# Tuning a minibinder against a SAM domain-containing protein

The target is a SAM domain-containing protein from Glomeromycetes.

Target sequence: MSTSTAEHDSYLVENWDTETLIDYLKEQNLKLDDKKHYDILRNREIVGQDFLDMSKEDFMQTGLEMGPAMRLAKETPTSTSSIV

Starting binder sequence: SNVDMSKFSKETQGLIQVILSYIAEVAKERDAKILSLAVFLLKKLLKSPDMGTPAGKEMARMLIDEIKKLIKEIPETEIELEDLIEKLEKIIAQ

Modelled complex:
């Protein structure tokens, strides 16, 4: 392992803090509200590493309604999504 | 041609390396989420002060070439990448 890999690692999703995760999610046009939805992620301290492993049910456990939880779960890397 | 990465901060070097890795992965896997990650990081790179330097302009040219190769291979990516090409071209033109 090289000593310069720390900066690569900081841009990987598993190393994102909550605000970086939310900034990314806002770019995905999920029709989510800051106070109703993204603040829940902040209050539960969800970071990139958590996000990678969260199912729809996990998002609902944070207090999100089913619709927002489904949309967030589709953004996890475990969901398959093809260009086209 | 190779861009001299030593001219960039460690932060900018890391960002470029991850972006290039994601572009290569999009070409291979055709994954829309990896494309979205690459776009997000490219927007972050555009804000780096290093991009305004001569080395940054050479990096912008290289990134445009890589993005155009991706669009040529997967034309459906153009809608998400076209704006980024324009912004990179503006960096070169400054």
């Amino acid at each position: 392992m090289s000593t310069s890999t720390a900066e690569h690692d900081s841009y990987l999703v598993e190393n994102w803090d909550t605000e970086t995760l939310i900034d990314y999610l806002k770019e995905q046009n999920l029709k989510l509200d800051d106070k109703k939805h993204y603040d829940i992620l902040r209050n539960r301290e969800i970071v990139g590493q958590d996000f990678l492993d969260m199912s729809k049910e996990d998002f609902m456990q944070t207090g999100l309604e089913m619709g927002p939880a489904m949309r967030l779960a589709k953004e996890t890397p475990t969901s398959t999504s093809s260009i086209v | 041609s190779n861009v001299d990465m030593s001219k960039f901060s460690k932060e900018t070097q890391g960002l470029i390396q991850v972006i290039l890795s994601y572009i290569a992965e999009v070409a291979k896997e055709r994954d829309a989420k990896i494309l979205s990650l690459a776009v997000f990081l490219l927007k972050k790179l555009l804000k780096s002060p290093d991009m305004g330097t001569p080395a940054g302009k050479e990096m912008a040219r290289m990134l445009i070439d890589e993005i155009k190769k991706l669009i040529k291979e997967i034309p459906e990516t153009e809608i998400e990448l076209e704006d980024l090409i324009e912004k990179l071209e503006k960096i070169i033109a400054q």

Every structure and binding effect described here is computed rather than measured.

## Candidate 1

Problem: The binder's Ser36 rests against target Tyr24 and hydrogen-bonds to target Gln28. What does mutating serine 36 to isoleucine do?

Solution: Predicted affinity holds about level, and the starting design remains the running best. Ile36 keeps Tyr24 but lacks a hydroxyl for Gln28. The binder shifts, gaining contacts with target Leu12 and Val13 while losing hydrogen bonds to target Tyr11, Ser81 and Ile83, so gains and losses may cancel.

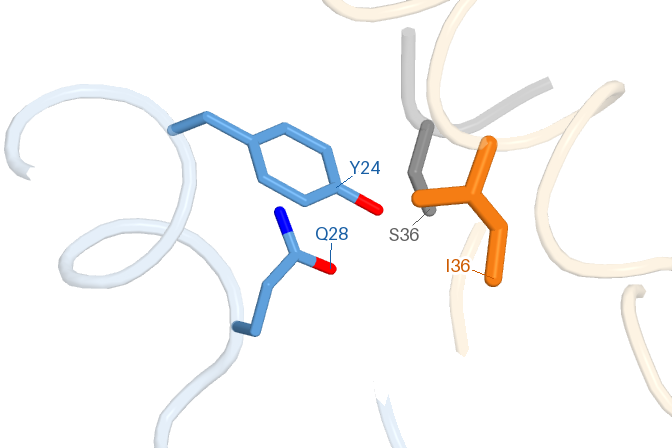
Serine 36 to isoleucine beside Tyr24 and Gln28, with the old side chain gray, the new one orange and target residues blue. Each close-up shows one of several predicted models, with close polar atoms joined by dashes; the text goes by what most predictions agree on, which may be fewer bonds.

## Candidate 2

Problem: Binder Ala32 touches target Ser81 and Ile83 and shares a backbone hydrogen bond with that serine. How does alanine 32 to methionine fare?

Solution: It comes out behind in the prediction. Met32 finds no lasting target contact and the binder sits differently, perhaps because the longer side chain cannot fit where the backbones meet.

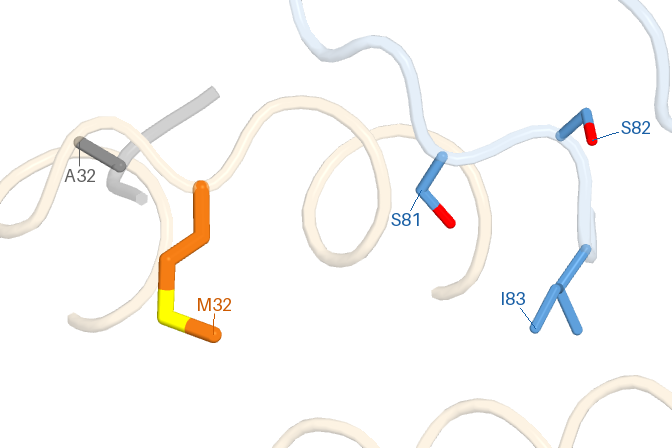
Alanine 32 to methionine, with target Ser81, Ser82 and Ile83.

## Candidate 3

Problem: Binder Leu41 lies against target Tyr11. What follows from mutating leucine 41 to phenylalanine?

Solution: Predicted affinity falls. Phe41 reaches target Trp16 as well as Tyr11, but binder Lys10 loses target Glu7. The larger ring may disturb the surrounding fit, so an added contact need not help.

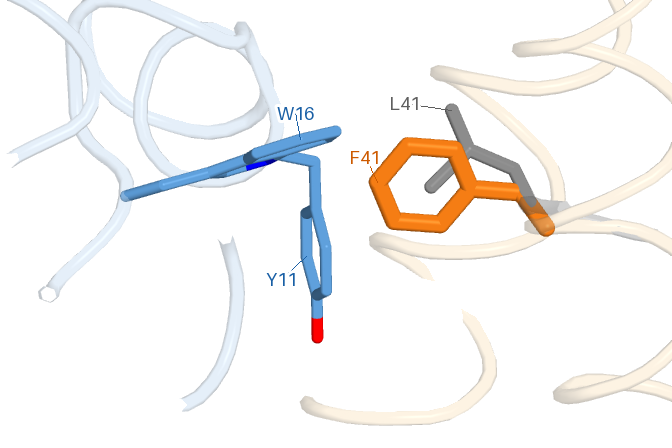
Leucine 41 to phenylalanine, with target Tyr11 and Trp16.

## Candidate 4

Problem: Binder Phe40 spans target Trp16, Thr20, Asp23, Tyr24 and Glu27. What is the effect of phenylalanine 40 to leucine?

Solution: The candidate is far less likely to bind, by the model, and cannot be reliably placed on the target. Leucine is still hydrophobic, but probably cannot cover this broad patch as a flat ring does.

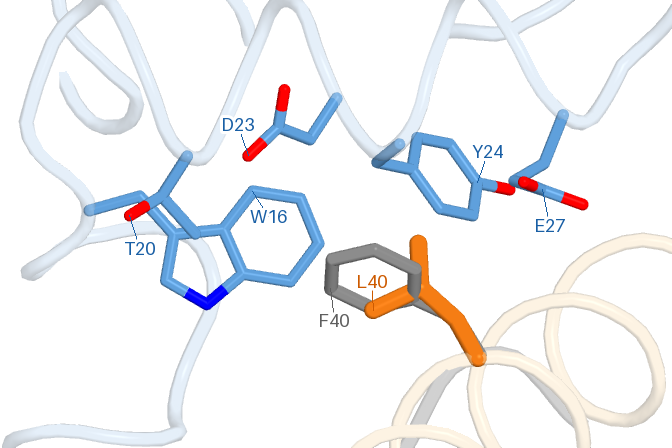
Phenylalanine 40 to leucine, overlaid on the earlier design's pose near target Trp16, Tyr24 and Glu27.

## Candidate 5

Problem: Binder Lys33 contacts target Glu75, Thr76, Ser79 and Ser81, hydrogen-bonding to the Ser79 backbone. How does lysine 33 to methionine compare?

Solution: Predicted affinity rises sharply, making this the running best. Met33 settles against target Pro77 and Thr80, and binder Arg30 gains a backbone hydrogen bond to target Ser82. An uncharged, flexible chain plausibly suits the nonpolar proline ring better than lysine does.

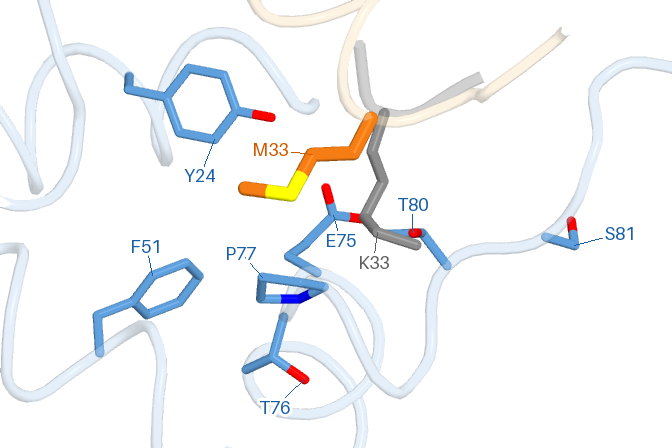
Lysine 33 to methionine, with target residues including Glu75, Pro77 and Thr80.

## Candidate 6

Problem: The backbones of binder Glu11 and Ala32 hydrogen-bond to target Tyr11 and Ser81 respectively, and binder Leu41 touches that tyrosine. What happens on combining glutamate 11 to serine, alanine 32 to isoleucine and leucine 41 to arginine?

Solution: The combination comes out far behind in the prediction, with no dependable bound arrangement. Charge beside an aromatic patch or crowding at position 32 could contribute, but no single mutation can be blamed.

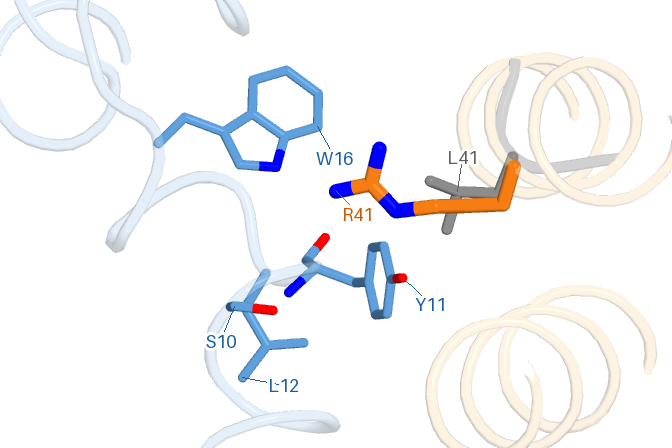
Leucine 41 to arginine, overlaid on the earlier design's pose near target Tyr11, Leu12 and Trp16.

## Candidate 7

Problem: Binder Ser36 still touches target Tyr24 and hydrogen-bonds to target Gln28. What does serine 36 to valine do?

Solution: The modelled interface deteriorates severely, leaving the binder's placement uncertain. Losing the hydroxyl is an incomplete explanation, since isoleucine is tolerated in the starting design. That tolerance comes with a shift, which may be unavailable with valine or alongside binder Met33.

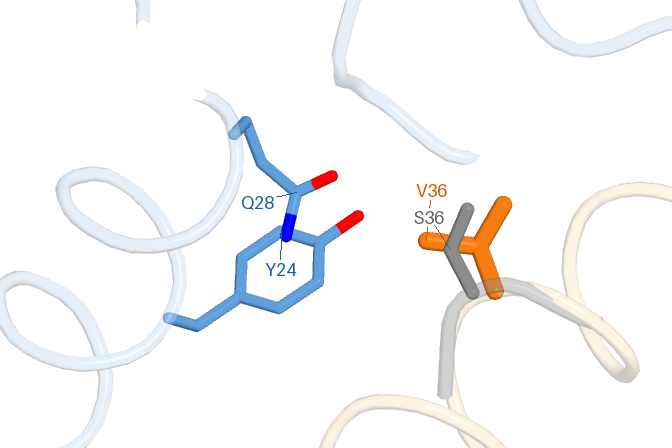
Serine 36 to valine, with target Tyr24 and Gln28.

## Candidate 8

Problem: Binder Val18 sits against target His8 and Tyr11. Where does valine 18 to asparagine leave the design?

Solution: Predicted affinity falls steeply. Asn18 retains Tyr11 but loses His8. A polar amide is probably a poor substitute for a compact hydrophobic group against these rings.

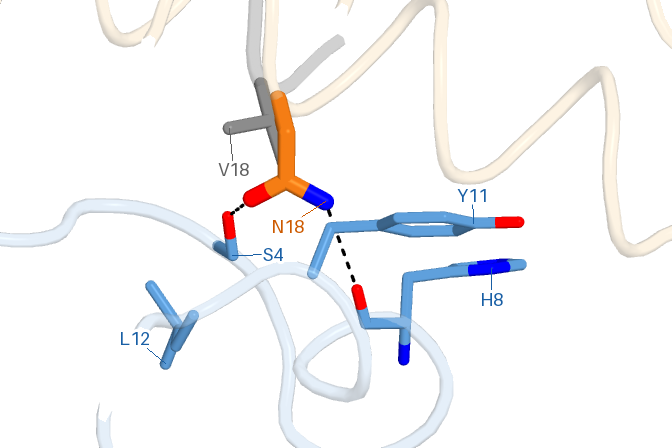
Valine 18 to asparagine, with target Ser4, His8, Tyr11 and Leu12.

## Candidate 9

Problem: Ile74, in a binder loop, grazes target Ile83 and Val84. What comes of isoleucine 74 to valine?

Solution: The prediction is about even, and the running best stands. Val74 still brushes Ile83, while binder Lys10 loses target Glu7. The missing methyl group seems to matter little at so light a contact.

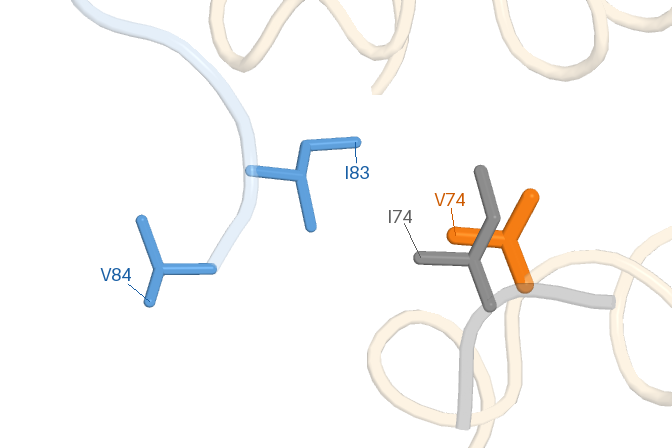
Isoleucine 74 to valine, with target Ile83 and Val84.

## Candidate 10

Problem: In the binder, the Glu11 backbone hydrogen-bonds to target Tyr11, Met62 has no consistent target partner, and Glu76 touches target Val84. How do glutamate 11 to asparagine, methionine 62 to leucine and glutamate 76 to aspartate fare together?

Solution: This candidate is more likely to bind, by the model, and becomes the running best. Asn11 and Asp76 keep the same contacts, and Leu62 likewise has no regular partner. The contacts do not explain the gain, and this comparison cannot divide the credit.

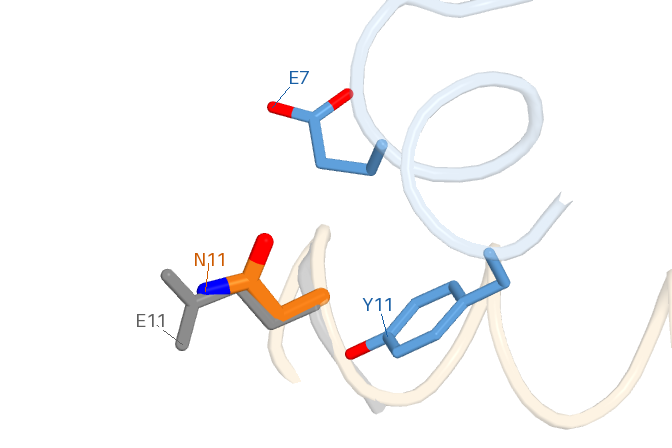
Glutamate 11 to asparagine, with target Glu7 and Tyr11.

## Candidate 11

Problem: Binder Asn11 hydrogen-bonds through its backbone to target Tyr11, binder Gln17 skims target Thr5 and His8, and binder Leu37 meets target Val13, Trp16 and Tyr24. What results from asparagine 11 to methionine, glutamine 17 to methionine and leucine 37 to asparagine?

Solution: Predicted affinity falls a long way, and no trustworthy complex emerges. Putting polar Asn37 in a hydrophobic cluster is a plausible cause, though the other mutations may contribute.

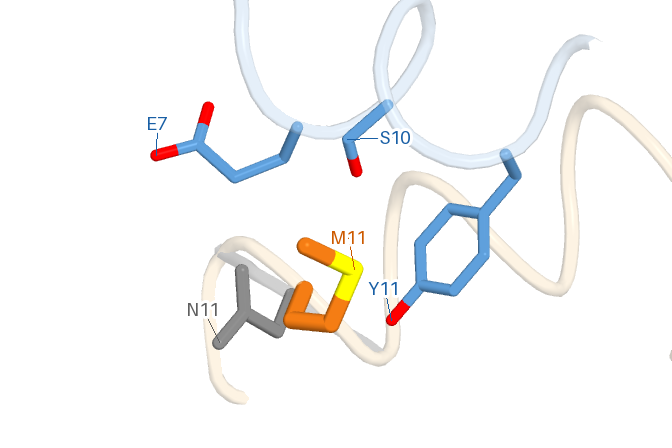
Asparagine 11 to methionine, overlaid on the earlier design's pose near target Glu7, Ser10 and Tyr11.

## Candidate 12

Problem: Binder Leu15 leans on target Tyr11. What does leucine 15 to isoleucine change?

Solution: The candidate lands far behind in the prediction. Ile15 still touches Tyr11, and binder Phe40 gains target Thr20, so the contacts leave the drop unexplained. Branching next to the backbone may suit this helical position poorly.

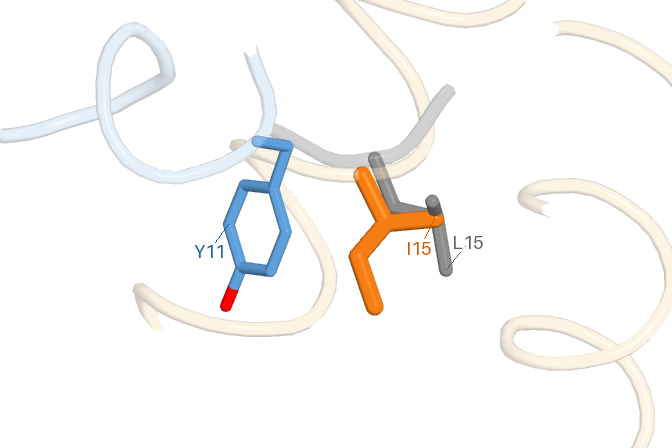
Leucine 15 to isoleucine, with target Tyr11.

## Candidate 13

Problem: Binder Asn11 makes its backbone hydrogen bond to target Tyr11. What happens with asparagine 11 to glutamate, restoring the starting residue?

Solution: By the model, binding becomes much less likely. The hydrogen bond survives, but binder Val18 loses target Leu12. This isolates position 11 and shows that asparagine matters alongside binder Leu62 and Asp76, possibly because glutamate repels nearby target Glu7.

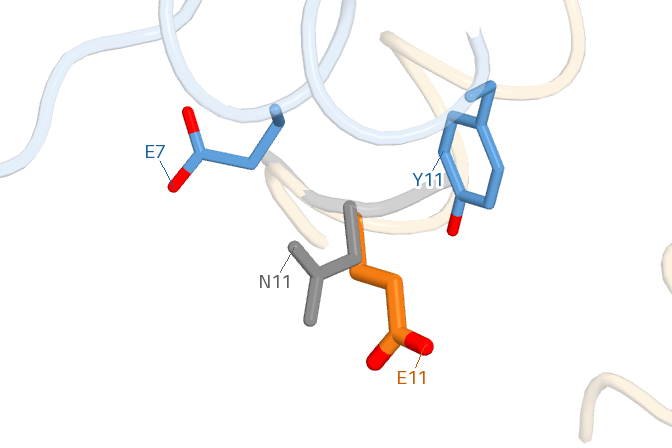
Asparagine 11 to glutamate, with target Glu7 and Tyr11.

## Candidate 14

Problem: Binder Leu37 nestles among target Val13, Trp16 and Tyr24. How does leucine 37 to isoleucine fare?

Solution: The modelled interface improves, giving a new running best. Ile37 keeps the same partners. Elsewhere, binder Tyr22 gains a hydrogen bond to the target Val13 backbone and binder Met33 reaches target Phe51 and Leu52, while binder Asn11 and Leu41 let go of target Tyr11. The altered branching may seat the helix more snugly on this hydrophobic surface.

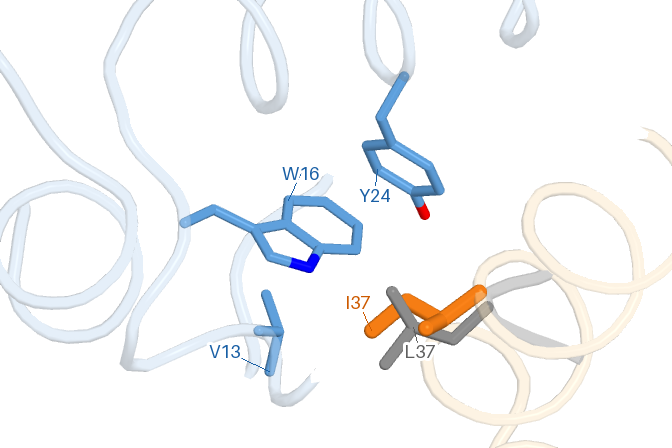
Leucine 37 to isoleucine, with target Val13, Trp16 and Tyr24.

## Candidate 15

Problem: Arg30, in a binder loop, shares a backbone-to-backbone hydrogen bond with target Ile83. What does the charge reversal arginine 30 to glutamate do?

Solution: Predicted affinity is essentially unchanged, and the running best keeps arginine. Glu30 makes the same bond, which probably explains the tolerance, as that bond uses no side-chain atoms.

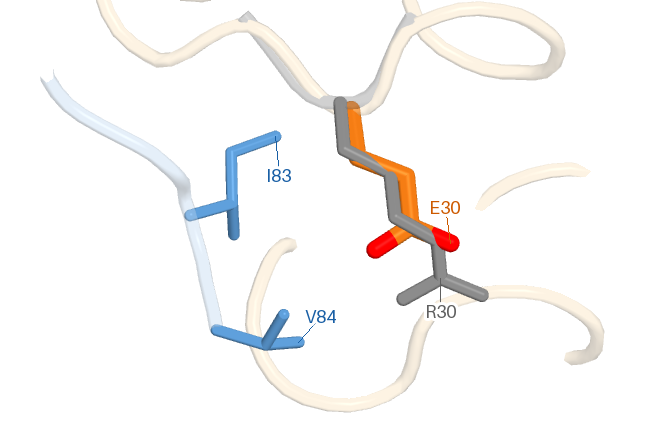
Arginine 30 to glutamate, with target Ile83 and Val84.

## Candidate 16

Problem: Binder Phe40 covers target Trp16, Thr20, Asp23, Tyr24 and Glu27. What follows from phenylalanine 40 to glutamate?

Solution: The design is far less likely to bind, by the model, which finds no convincing placement. As with leucine, losing the ring is probably costly, and glutamate may also repel Asp23 and Glu27.

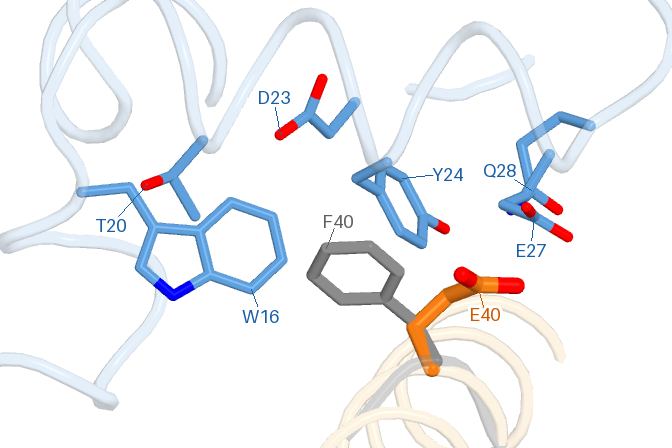
Phenylalanine 40 to glutamate, overlaid on the earlier design's pose near target Trp16, Asp23, Tyr24 and Glu27.

## Candidate 17

Problem: Binder Leu15 still contacts target Tyr11. With Ile37 now in the binder, how does leucine 15 to isoleucine fare?

Solution: Again predicted affinity falls sharply. Ile15 keeps Tyr11, but binder Tyr22 loses its hydrogen bond to target Val13, and binder Met33 loses target Phe51 and Leu52. Side-chain shape here may influence how the whole binder sits.

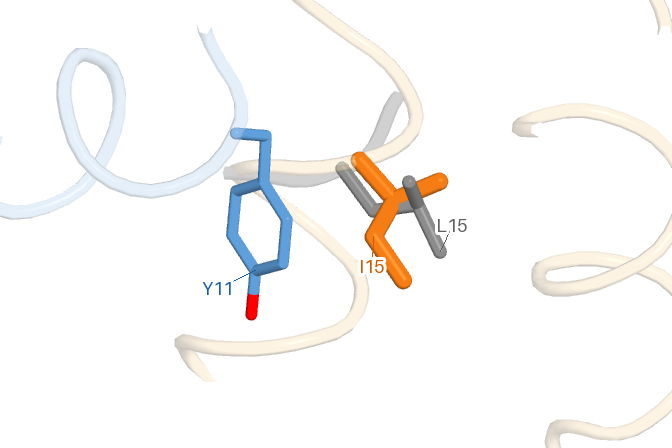
Leucine 15 to isoleucine, beside target Tyr11.

## Candidate 18

Problem: Binder Glu29 grazes target Ser82, binder Met33 contacts target Phe51, Leu52, Thr76, Pro77 and Thr80, and binder Lys43 forms a salt bridge with target Glu27. What is the joint effect of glutamate 29 to tyrosine, methionine 33 to tyrosine and lysine 43 to glutamine?

Solution: The modelled interface deteriorates greatly. Tyr29 has no stable partner, Tyr33 lies against target Glu75, Thr76 and Pro77, and Gln43 only brushes Glu27. Binder Lys10 also loses target Glu7, and binder Arg30 and Leu35 lose target Ile83. Both lost hydrophobic packing and the lost salt bridge could matter, but their effects cannot be separated.

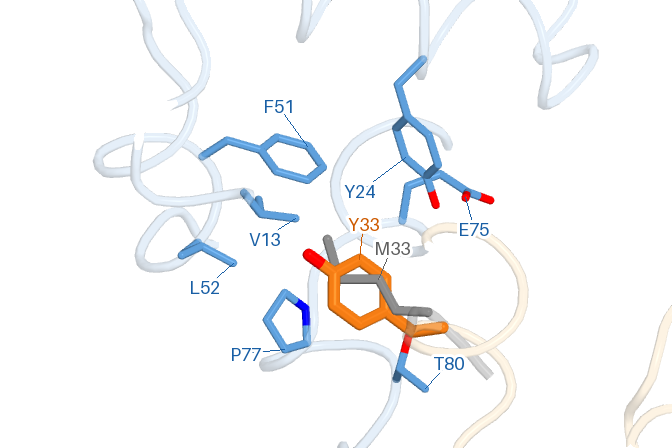
Methionine 33 to tyrosine, with target residues including Phe51, Leu52, Glu75 and Pro77.

## Candidate 19

Problem: The backbone of binder Arg30 pairs with that of target Ile83. What does arginine 30 to asparagine do?

Solution: It comes out about even in the prediction, so the running best stays. Asn30 has no persistent target contact, suggesting that even the backbone bond is dispensable.

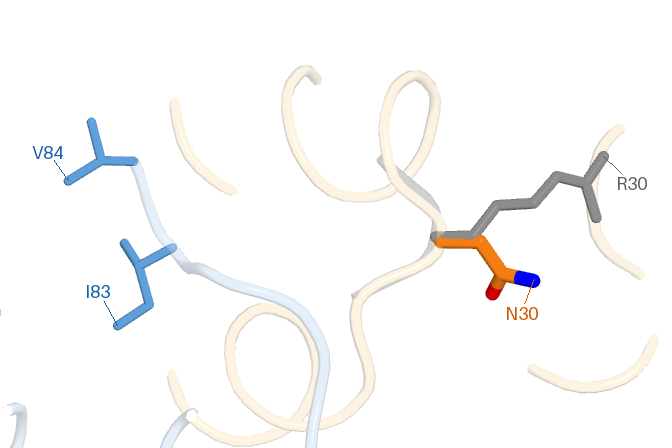
Arginine 30 to asparagine, with target Ile83 and Val84.

## What the target wants

The overall best is candidate 14, which comes out far ahead of the start in the prediction and has a confidently modelled interface. It carries glutamate 11 to asparagine, lysine 33 to methionine, leucine 37 to isoleucine, methionine 62 to leucine and glutamate 76 to aspartate.

Final binder sequence: SNVDMSKFSKNTQGLIQVILSYIAEVAKERDAMILSIAVFLLKKLLKSPDMGTPAGKEMARLLIDEIKKLIKEIPDTEIELEDLIEKLEKIIAQ

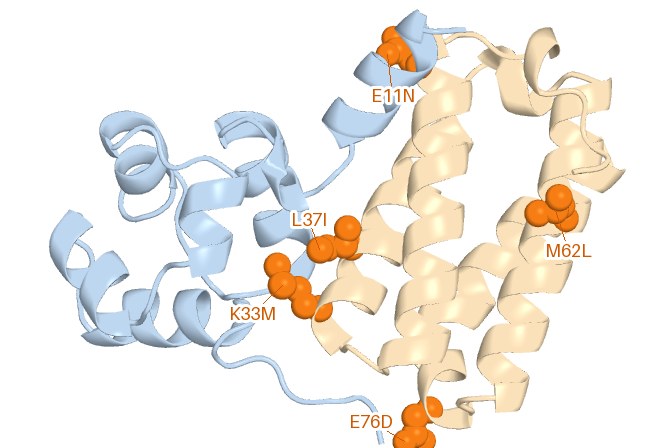
The final complex, with the target pale blue, the binder pale orange and side chains that differ from the start as orange spheres.

The predictions favor a hydrophobic face on the binder's second helix: flexible Met33 against target Phe51, Leu52 and Pro77, branched Ile37 among target Val13, Trp16 and Tyr24, and aromatic Phe40 across the patch around target Trp16 and Tyr24. Beside them, small Ser36 is the safest choice, and Lys43 pairs with target Glu27, though that salt bridge is never tested alone.

On the binder's first helix, they favor Leu15 and Val18 against target Tyr11, and neutral asparagine over glutamate at position 11. Binder Tyr22 adds a hydrogen bond to the target Val13 backbone. Binder loop positions 30 and 74 tolerate the substitutions tried.

The predictions argue against replacing the binder's ring at 40 with leucine or glutamate, adding bulk at 32 or 41, and placing a polar amide at 18 or valine at 36. Shape counts as well as hydrophobicity: exchanging leucine for isoleucine raises predicted affinity at 37 and sharply lowers it at 15.